Editing a minibinder against the penicillinase repressor

The target was the penicillinase repressor from Bacillota: MKKFFTKKEYEIMNVLWDQERPLSSADILERTEGLPQSTIQVGLRKLLKEKLIEVKNVTIHTKVATREFSPTLSREEYIGNLLGKGNSFRFAAQFIQKNEDKEELDRLEKMIQEKKEESLDGCTEV

The starting minibinder had 68 residues: SFSGLSPRVRSYAYRALFIGYQALRMMKKNGADEKDIKELERLIRLLEDHPEKAEKHIIDILHFVANQ

Modelled complex:
Amino acid sequence: MKKFFTKKEYEIMNVLWDQERPLSSADILERTEGLPQSTIQVGLRKLLKEKLIEVKNVTIHTKVATREFSPTLSREEYIGNLLGKGNSFRFAAQFIQKNEDKEELDRLEKMIQEKKEESLDGCTEV
Amino acid sequence: SFSGLSPRVRSYAYRALFIGYQALRMMKKNGADEKDIKELERLIRLLEDHPEKAEKHIIDILHFVANQ
Repeated sequence: MKKFFTKKEYEIMNVLWDQERPLSSADILERTEGLPQSTIQVGLRKLLKEKLIEVKNVTIHTKVATREFSPTLSREEYIGNLLGKGNSFRFAAQFIQKNEDKEELDRLEKMIQEKKEESLDGCTEV
Repeated sequence: SFSGLSPRVRSYAYRALFIGYQALRMMKKNGADEKDIKELERLIRLLEDHPEKAEKHIIDILHFVANQ
């Protein structure tokens, strides 16, 4: 699976993720910041080929079919795929494997909070 | 605070913060452009300050770091 979107693909995906309903290419055009229609069509074709979006609905107006698209993965699912258990972030991967434990999640939260509060008056009530 | 997030999304948020801060450390060590350093700092702050959009901010951080 492709790990990362191009900038144009990412803009399309964010529009689709934000709207939480199937959108046509025209709907996407209205919600992007100046992507040309041809760029959106190319991006949608690539995202379909990679199976990152799917045709969820087809509407018919005056004998013209209009496809509507939805992501195949939620943002959470996509994050899970990116962060997988591979070695690309070896140091972080060890942390990740431990963080499915609630106690470890709480310890990690406290550790990050303490690093953010590293001043002379840092929290001593960890 | 990430306490309102599901355990899985909360774990992802901490992983993204850890990756982001490690990337900041490496960028500063390697003399990266100041505008890129400030952009990553901004993305990290967005995740910390806006957990209601955590999933979006997590992806923004990961995507930014991957392109460094």

All structures and binding effects described here were computed, not measured.

The first mutant, Y14F with I58V, gave a loss in predicted affinity, so the starting design remained the incumbent. In binder helix 1, Tyr14 had grazed target Ile112, whereas Phe14 grazed target Thr124 and Val126 in a shifted pose. In helix 3, the smaller Val58 still met target Ile79, perhaps less snugly.

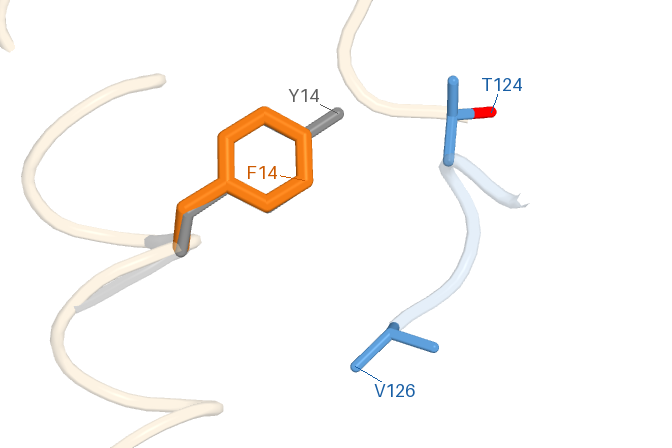
Y14F near target Thr124 and Val126, with the old binder laid onto the new pose, the old side chain gray, the new one orange and target residues blue. Here and below, any dashes link polar atoms that lie close in one sampled model; the text counts only contacts that most of the models share.

Within the binder, Y14W and R15V decreased predicted affinity and were dropped. The pose moved, with the larger Trp14 resting against target Ile112 and Val15 keeping arginine's contact with target Leu83. Valine's branched side chain suits helices poorly, which may have offset the added contact.

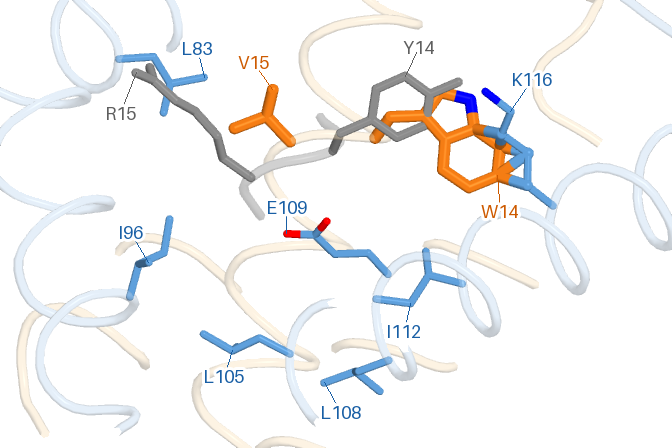
R15V and Y14W, with target residues including Leu83, Ile96 and Ile112.

With S1K and R8N in place, the binder appeared to match the incumbent in predicted binding, and neither edit was kept. Binder position 1, in a loop, had no stable partner before or after. Asn8 only brushed target Glu76, which the longer Arg8 had leaned against, suggesting some tolerance for a lighter contact there.

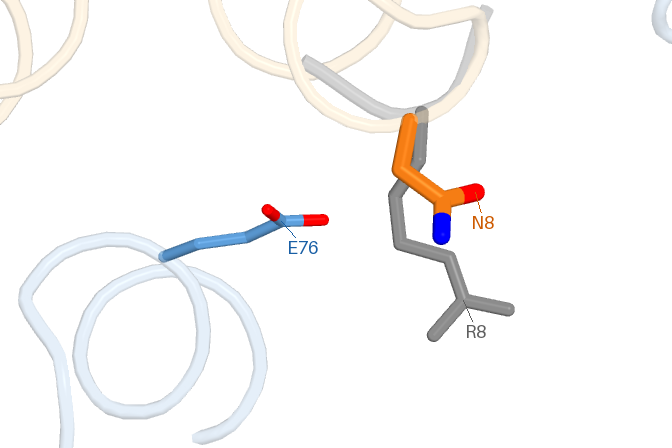
R8N beside target Glu76, with the old binder laid onto the new pose.

Y12N with R15F was evaluated next, and the prediction was strongly unfavorable. Binder Tyr12 had covered target Ile79, Gly80 and Leu83, but Asn12 no longer reached Gly80. As the pose shifted, binder Phe15 kept target Leu83 and added Ser88 and Ala92. These additions may have been poor compensation for losing the broad ring at position 12.

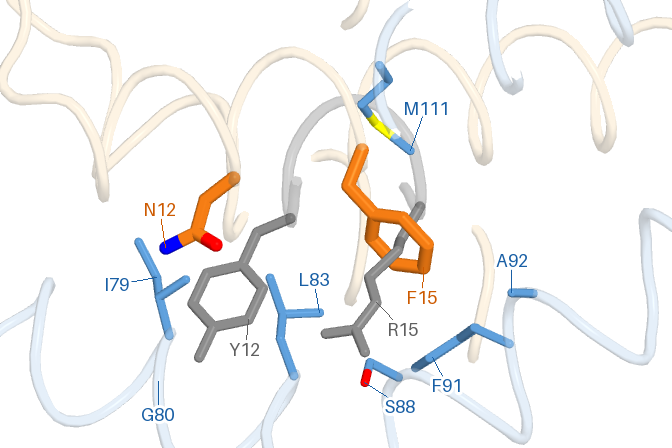
R15F and Y12N, with target residues including Ile79, Gly80, Leu83, Ser88 and Ala92.

In simulations, the R15K and A23W mutant was predicted to bind more favorably than the incumbent and replaced it. Lys15 retained the contact with target Leu83. Farther along helix 1, Ala23 had lacked a stable partner, while the large Trp23 ring lay against target Gln94, Phe95 and Lys98. The pose shifted: binder Met26 reached target Lys98 and Asn99, and binder Asn30 hydrogen-bonded to the Lys98 backbone, although helix 3 gave up some hydrogen bonding. The new patch plausibly explained the gain, but neither edit was tested alone.

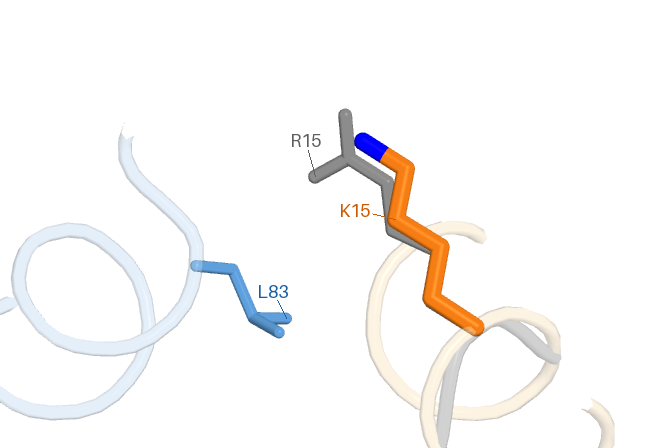
R15K beside target Leu83, with the old binder laid onto the new pose.

The E55P and I59V mutant brought a loss in predicted affinity. In helix 3, Pro55 kept target Arg75 but let go of Glu76 and Ile79, and Val59 fell short of target Trp17, which isoleucine had reached. Thinner packing, and proline's tendency to disturb helices, may have outweighed relief of the repulsion between binder Glu55 and target Glu76.

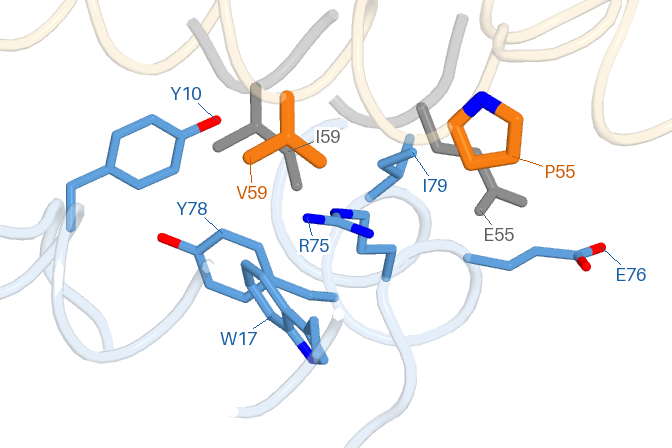
I59V and E55P among target Tyr10, Trp17, Arg75, Glu76, Tyr78 and Ile79.

Together, M26V and E55F decreased the binder's computed affinity. Binder Met26 had stretched across target Phe95, Lys98 and Asn99, whereas the short Val26 reached only Phe95. Phe55 kept the same target neighbors as glutamate, but binder Arg8 lost a salt bridge to target Glu76. Either region could have contributed to the decline.

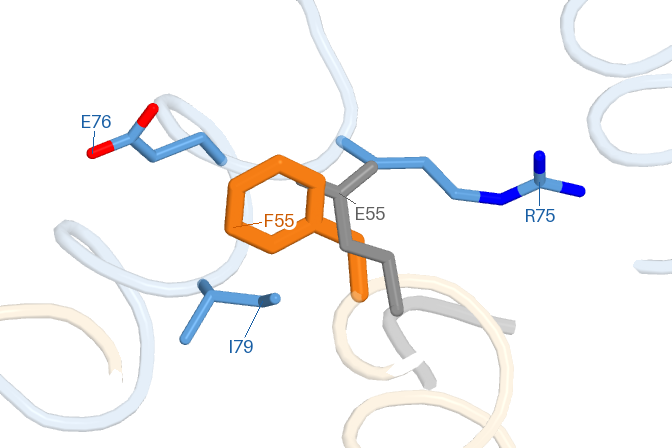
E55F beside target Arg75, Glu76 and Ile79.

With K56M and D60E in place, the binder was predicted to underperform the incumbent. In helix 3, Met56 traded lysine's contact with target Arg75 for a backbone hydrogen bond to target Tyr10. Glu60 still touched that tyrosine but lacked the hydrogen bond made by Asp60, suggesting that the shorter acid placed its carboxylate better.

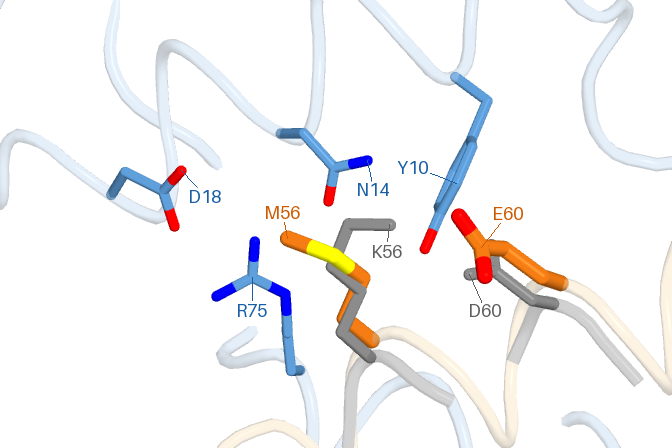
K56M and D60E with target Tyr10, Asn14, Asp18 and Arg75.

V9S with N67D was evaluated for binding, and the computed verdict was favorable, making this mutant the incumbent. Ser9 in helix 1 only skimmed target Glu76, where valine had rested, while binder Tyr12 gained contact with that glutamate. Binder position 67, in helix 3, had no lasting contact in either form. The contacts did not clearly explain the gain.

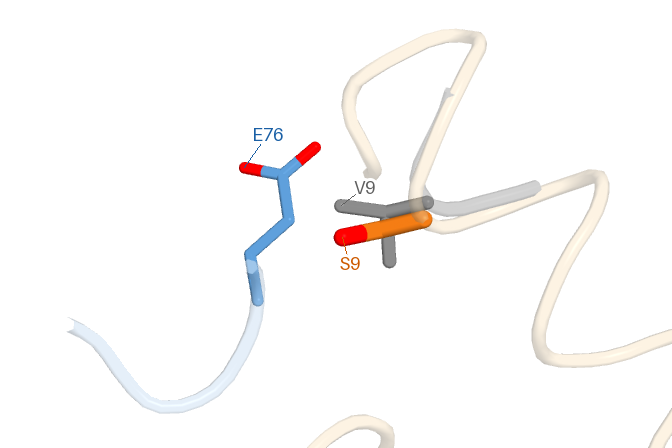
V9S beside target Glu76.

In the modelled complex, the W23L and E55Q mutant bound far less favorably than the incumbent. Leu23 held none of tryptophan's contacts with target Gln94, Phe95 and Lys98, the pose moved, and binder Met26 also left Phe95. Gln55 kept target Arg75 and Ile79 but not Glu76. A likely reading was that leucine was too small to anchor this part of helix 1.

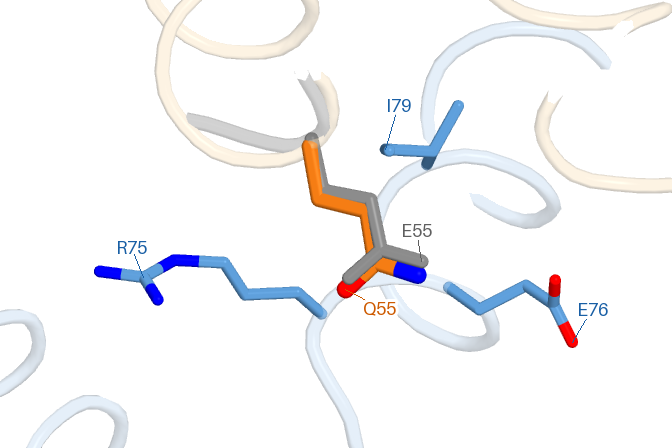
E55Q near target Arg75, Glu76 and Ile79, with the old binder laid onto the new pose.

The R8K and S9V mutant gave parity in predicted affinity and was not adopted. Lys8 kept a positive side chain against target Glu76, and the restored Val9 regained contact with that residue as binder Tyr12 lost it. Reversing the serine edit at no net cost hinted that Ser9 was not essential, at least alongside Lys8.

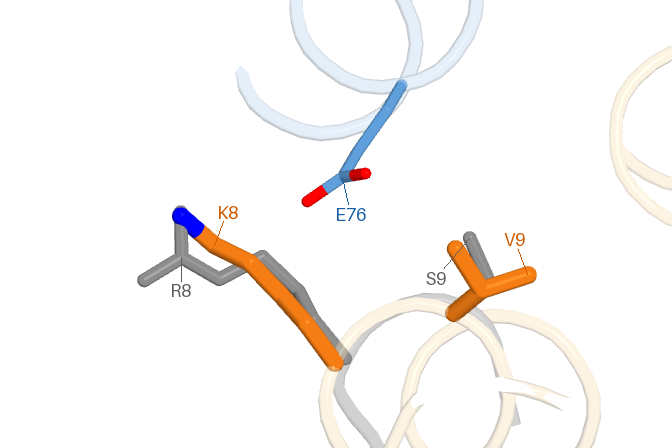
R8K and S9V beside target Glu76.

Within helix 3, E55Q and A66V left predicted affinity about unchanged, and the incumbent stayed. Gln55 touched target Arg75, Glu76 and Ile79 without placing a negative charge beside Glu76. Val66 stayed against target Phe4 but lost alanine's backbone hydrogen bond to target Gln94. The effects may have been small, or may have cancelled.

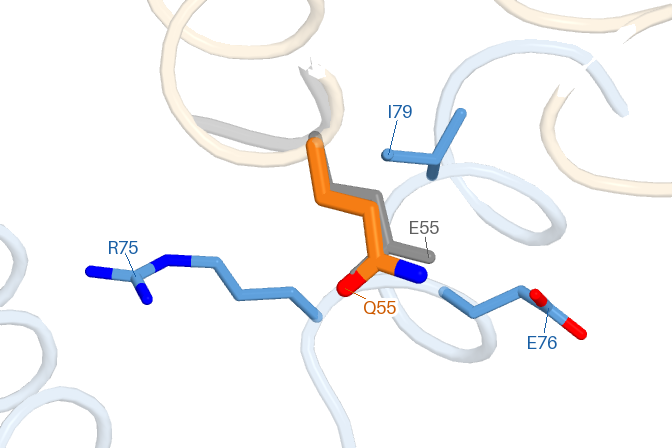
E55Q with target Arg75, Glu76 and Ile79.

With Y12V and N30R in place, the binder was predicted to fall far behind the incumbent. Tyr12 had spanned target Glu76, Ile79, Gly80 and Leu83, whereas Val12 merely grazed Ile79 and Leu83. Arg30 lost asparagine's hydrogen bonds to the backbone of target Lys98 and Glu100 and brought positive charge near that lysine. Helix 1 thus seemed to loosen at two separate sites.

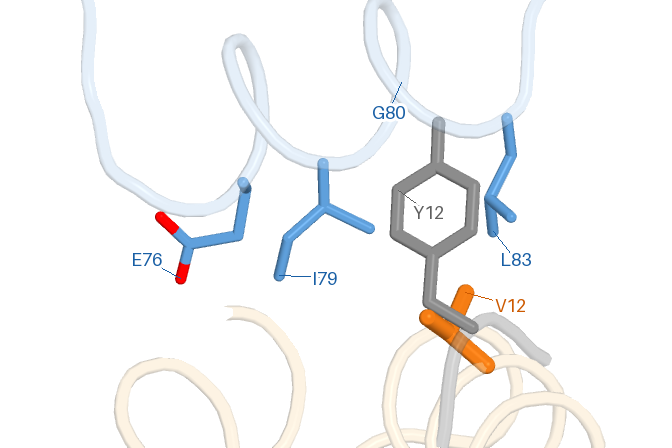
Y12V with target Glu76, Ile79, Gly80 and Leu83.

M26Q with K56D was assessed, and the prediction was strongly unfavorable. The polar Gln26 kept target Phe95 and Asn99 but lost Lys98, whose long aliphatic stem may have suited methionine better. Asp56 formed a salt bridge with target Arg75, yet nearby binder Ile59 lost target Trp17. An attractive new charge pair did not guarantee a better interface.

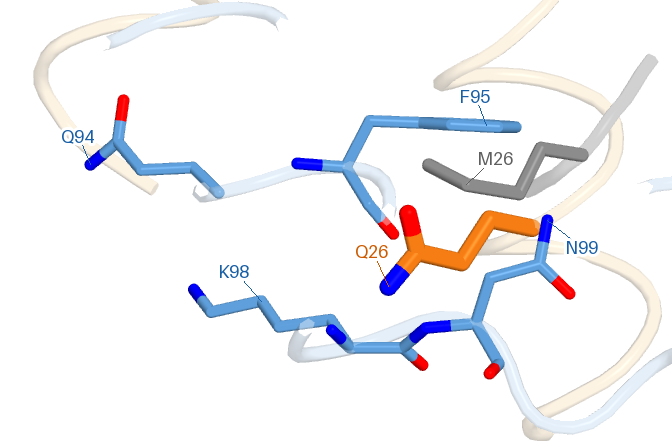
M26Q among target Gln94, Phe95, Lys98 and Asn99.

In simulations, the F18K and I19L mutant was predicted to bind more favorably and became the incumbent. In helix 1, Ile19 had only brushed target Leu83, while the differently branched Leu19 settled against target Phe91. Binder position 18 had no stable partner before or after, so lysine may have suited it better than an unused aromatic ring. Binder Arg25 also lost both a salt bridge to target Glu104 and a like-charge approach to target Arg107. The new hydrophobic contact was a plausible contributor, though it was not isolated.

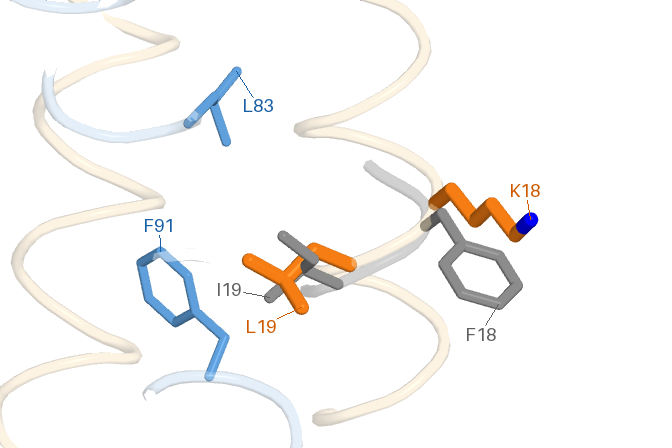
I19L and F18K with target Leu83 and Phe91.

The L62V and V65Y mutant showed a loss in predicted affinity. In helix 3, the shorter Val62 still met target Leu82, Leu83 and Phe91. Tyr65 kept target Phe91 but lost valine's backbone hydrogen bond to target Gln94. Binder Leu19 also parted from Phe91, suggesting that redistributing bulk had upset the fit around that ring.

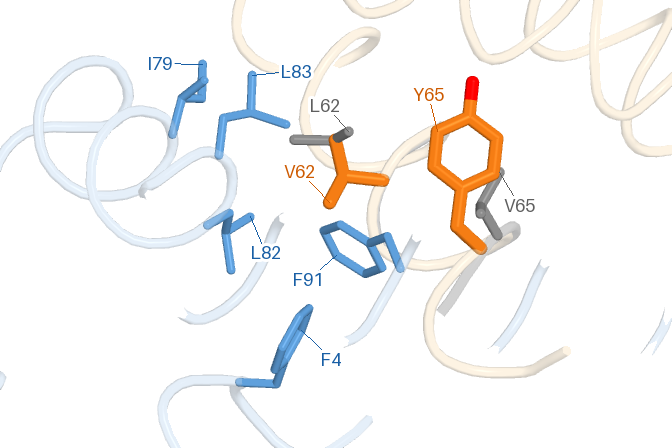
L62V and V65Y among target Phe4, Ile79, Leu82, Leu83 and Phe91.

Within helix 1, R8E and Y12F sharply decreased predicted affinity. Glu8 put a negative charge beside target Glu76, where arginine had been complementary, while Phe12 kept all of tyrosine's neighbors. The pose shifted, and binder Trp23 lost target Gln94 and Lys98. Repulsion seemed the likelier cause, although a role for the missing hydroxyl could not be excluded.

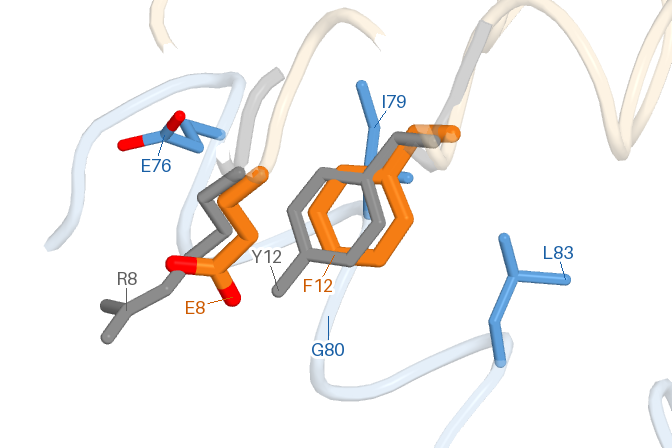
Y12F and R8E with target Glu76, Ile79, Gly80 and Leu83.

With L19E and A66Y in place, the modelled binder trailed the incumbent by a wide margin. Glu19 abandoned target Phe91, as might be expected of a charged group offered a hydrophobic ring. The bulky Tyr66 kept target Phe4 and added Leu82 and Leu83, but binder Trp23 and Met26 both lost target Phe95. Local gains apparently failed to cover the losses along helix 1.

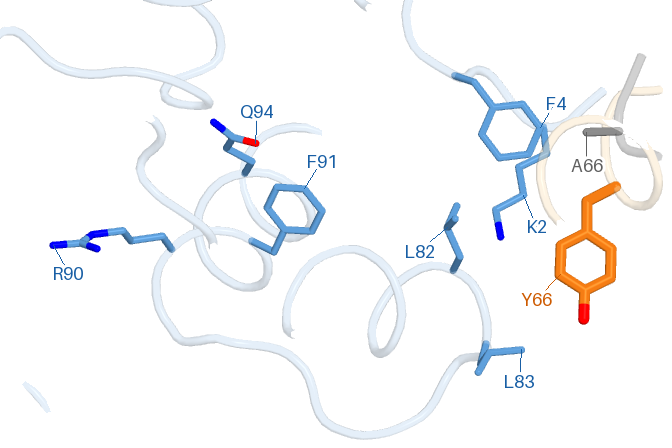
A66Y with target residues including Phe4, Leu82, Leu83 and Phe91.

Y12I with E55Q was evaluated, and the computed verdict was unfavorable. Ile12 held target Ile79 and Leu83 but not Glu76 or Gly80, and binder Ser6 and Arg8 also lost Glu76. Gln55 kept glutamate's neighbors. Because E55Q had earlier appeared in a neutral mutant, removal of the ring at position 12 was the more probable cause.

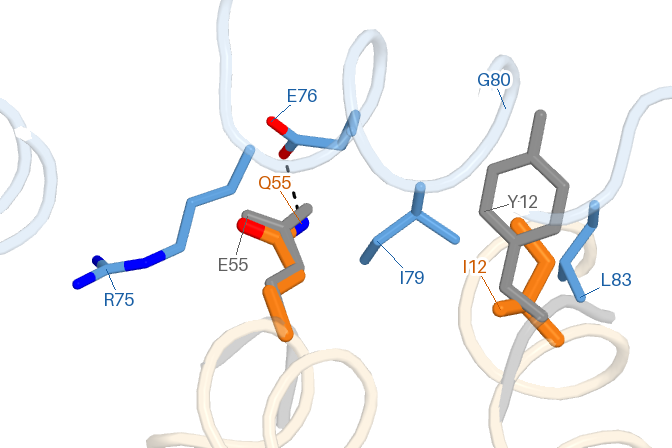
E55Q and Y12I with target Arg75, Glu76, Ile79, Gly80 and Leu83.

The best design carried V9S, R15K, F18K, I19L, A23W and N67D. It was predicted to bind far better than the starting design, with a confidently modelled interface.

Its sequence was: SFSGLSPRSRSYAYKALKLGYQWLRMMKKNGADEKDIKELERLIRLLEDHPEKAEKHIIDILHFVADQ

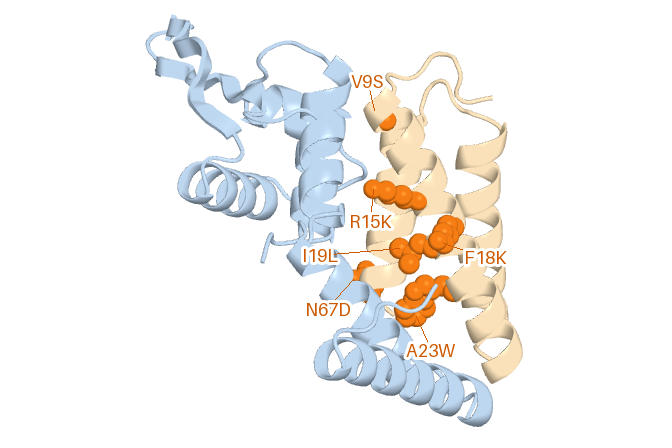
The final complex, with the target pale blue, the binder pale orange and side chains that differ from the start as orange spheres.

The predictions favored a binder that gripped this target with helices 1 and 3. On helix 1, they favored the broad ring of Tyr12 over target Glu76, Ile79, Gly80 and Leu83, and hydrophobic Leu19 against target Phe91. Farther along, they favored large, aromatic Trp23 and long, flexible Met26 against target Phe95 and Lys98, with neutral Asn30 hydrogen-bonding to the nearby target backbone.

On helix 3, the predictions favored keeping the original contact residues. Hydrophobic Ile59 lay among target Tyr10, Trp17, Arg75, Tyr78 and Ile79, while binder Leu62 and Val65 met target Phe91. The polar binder residues Asp60 and His63 supplied hydrogen bonds to target Tyr10 and Tyr78, respectively.

Since the edits came in pairs, preferences at single positions remained inferences. On that basis, the predictions favored avoiding smaller side chains at binder positions 12, 23 and 59, short or polar ones at 26, negative charge at 8 or 19, positive charge at 30, and bulky rings at 65 or 66.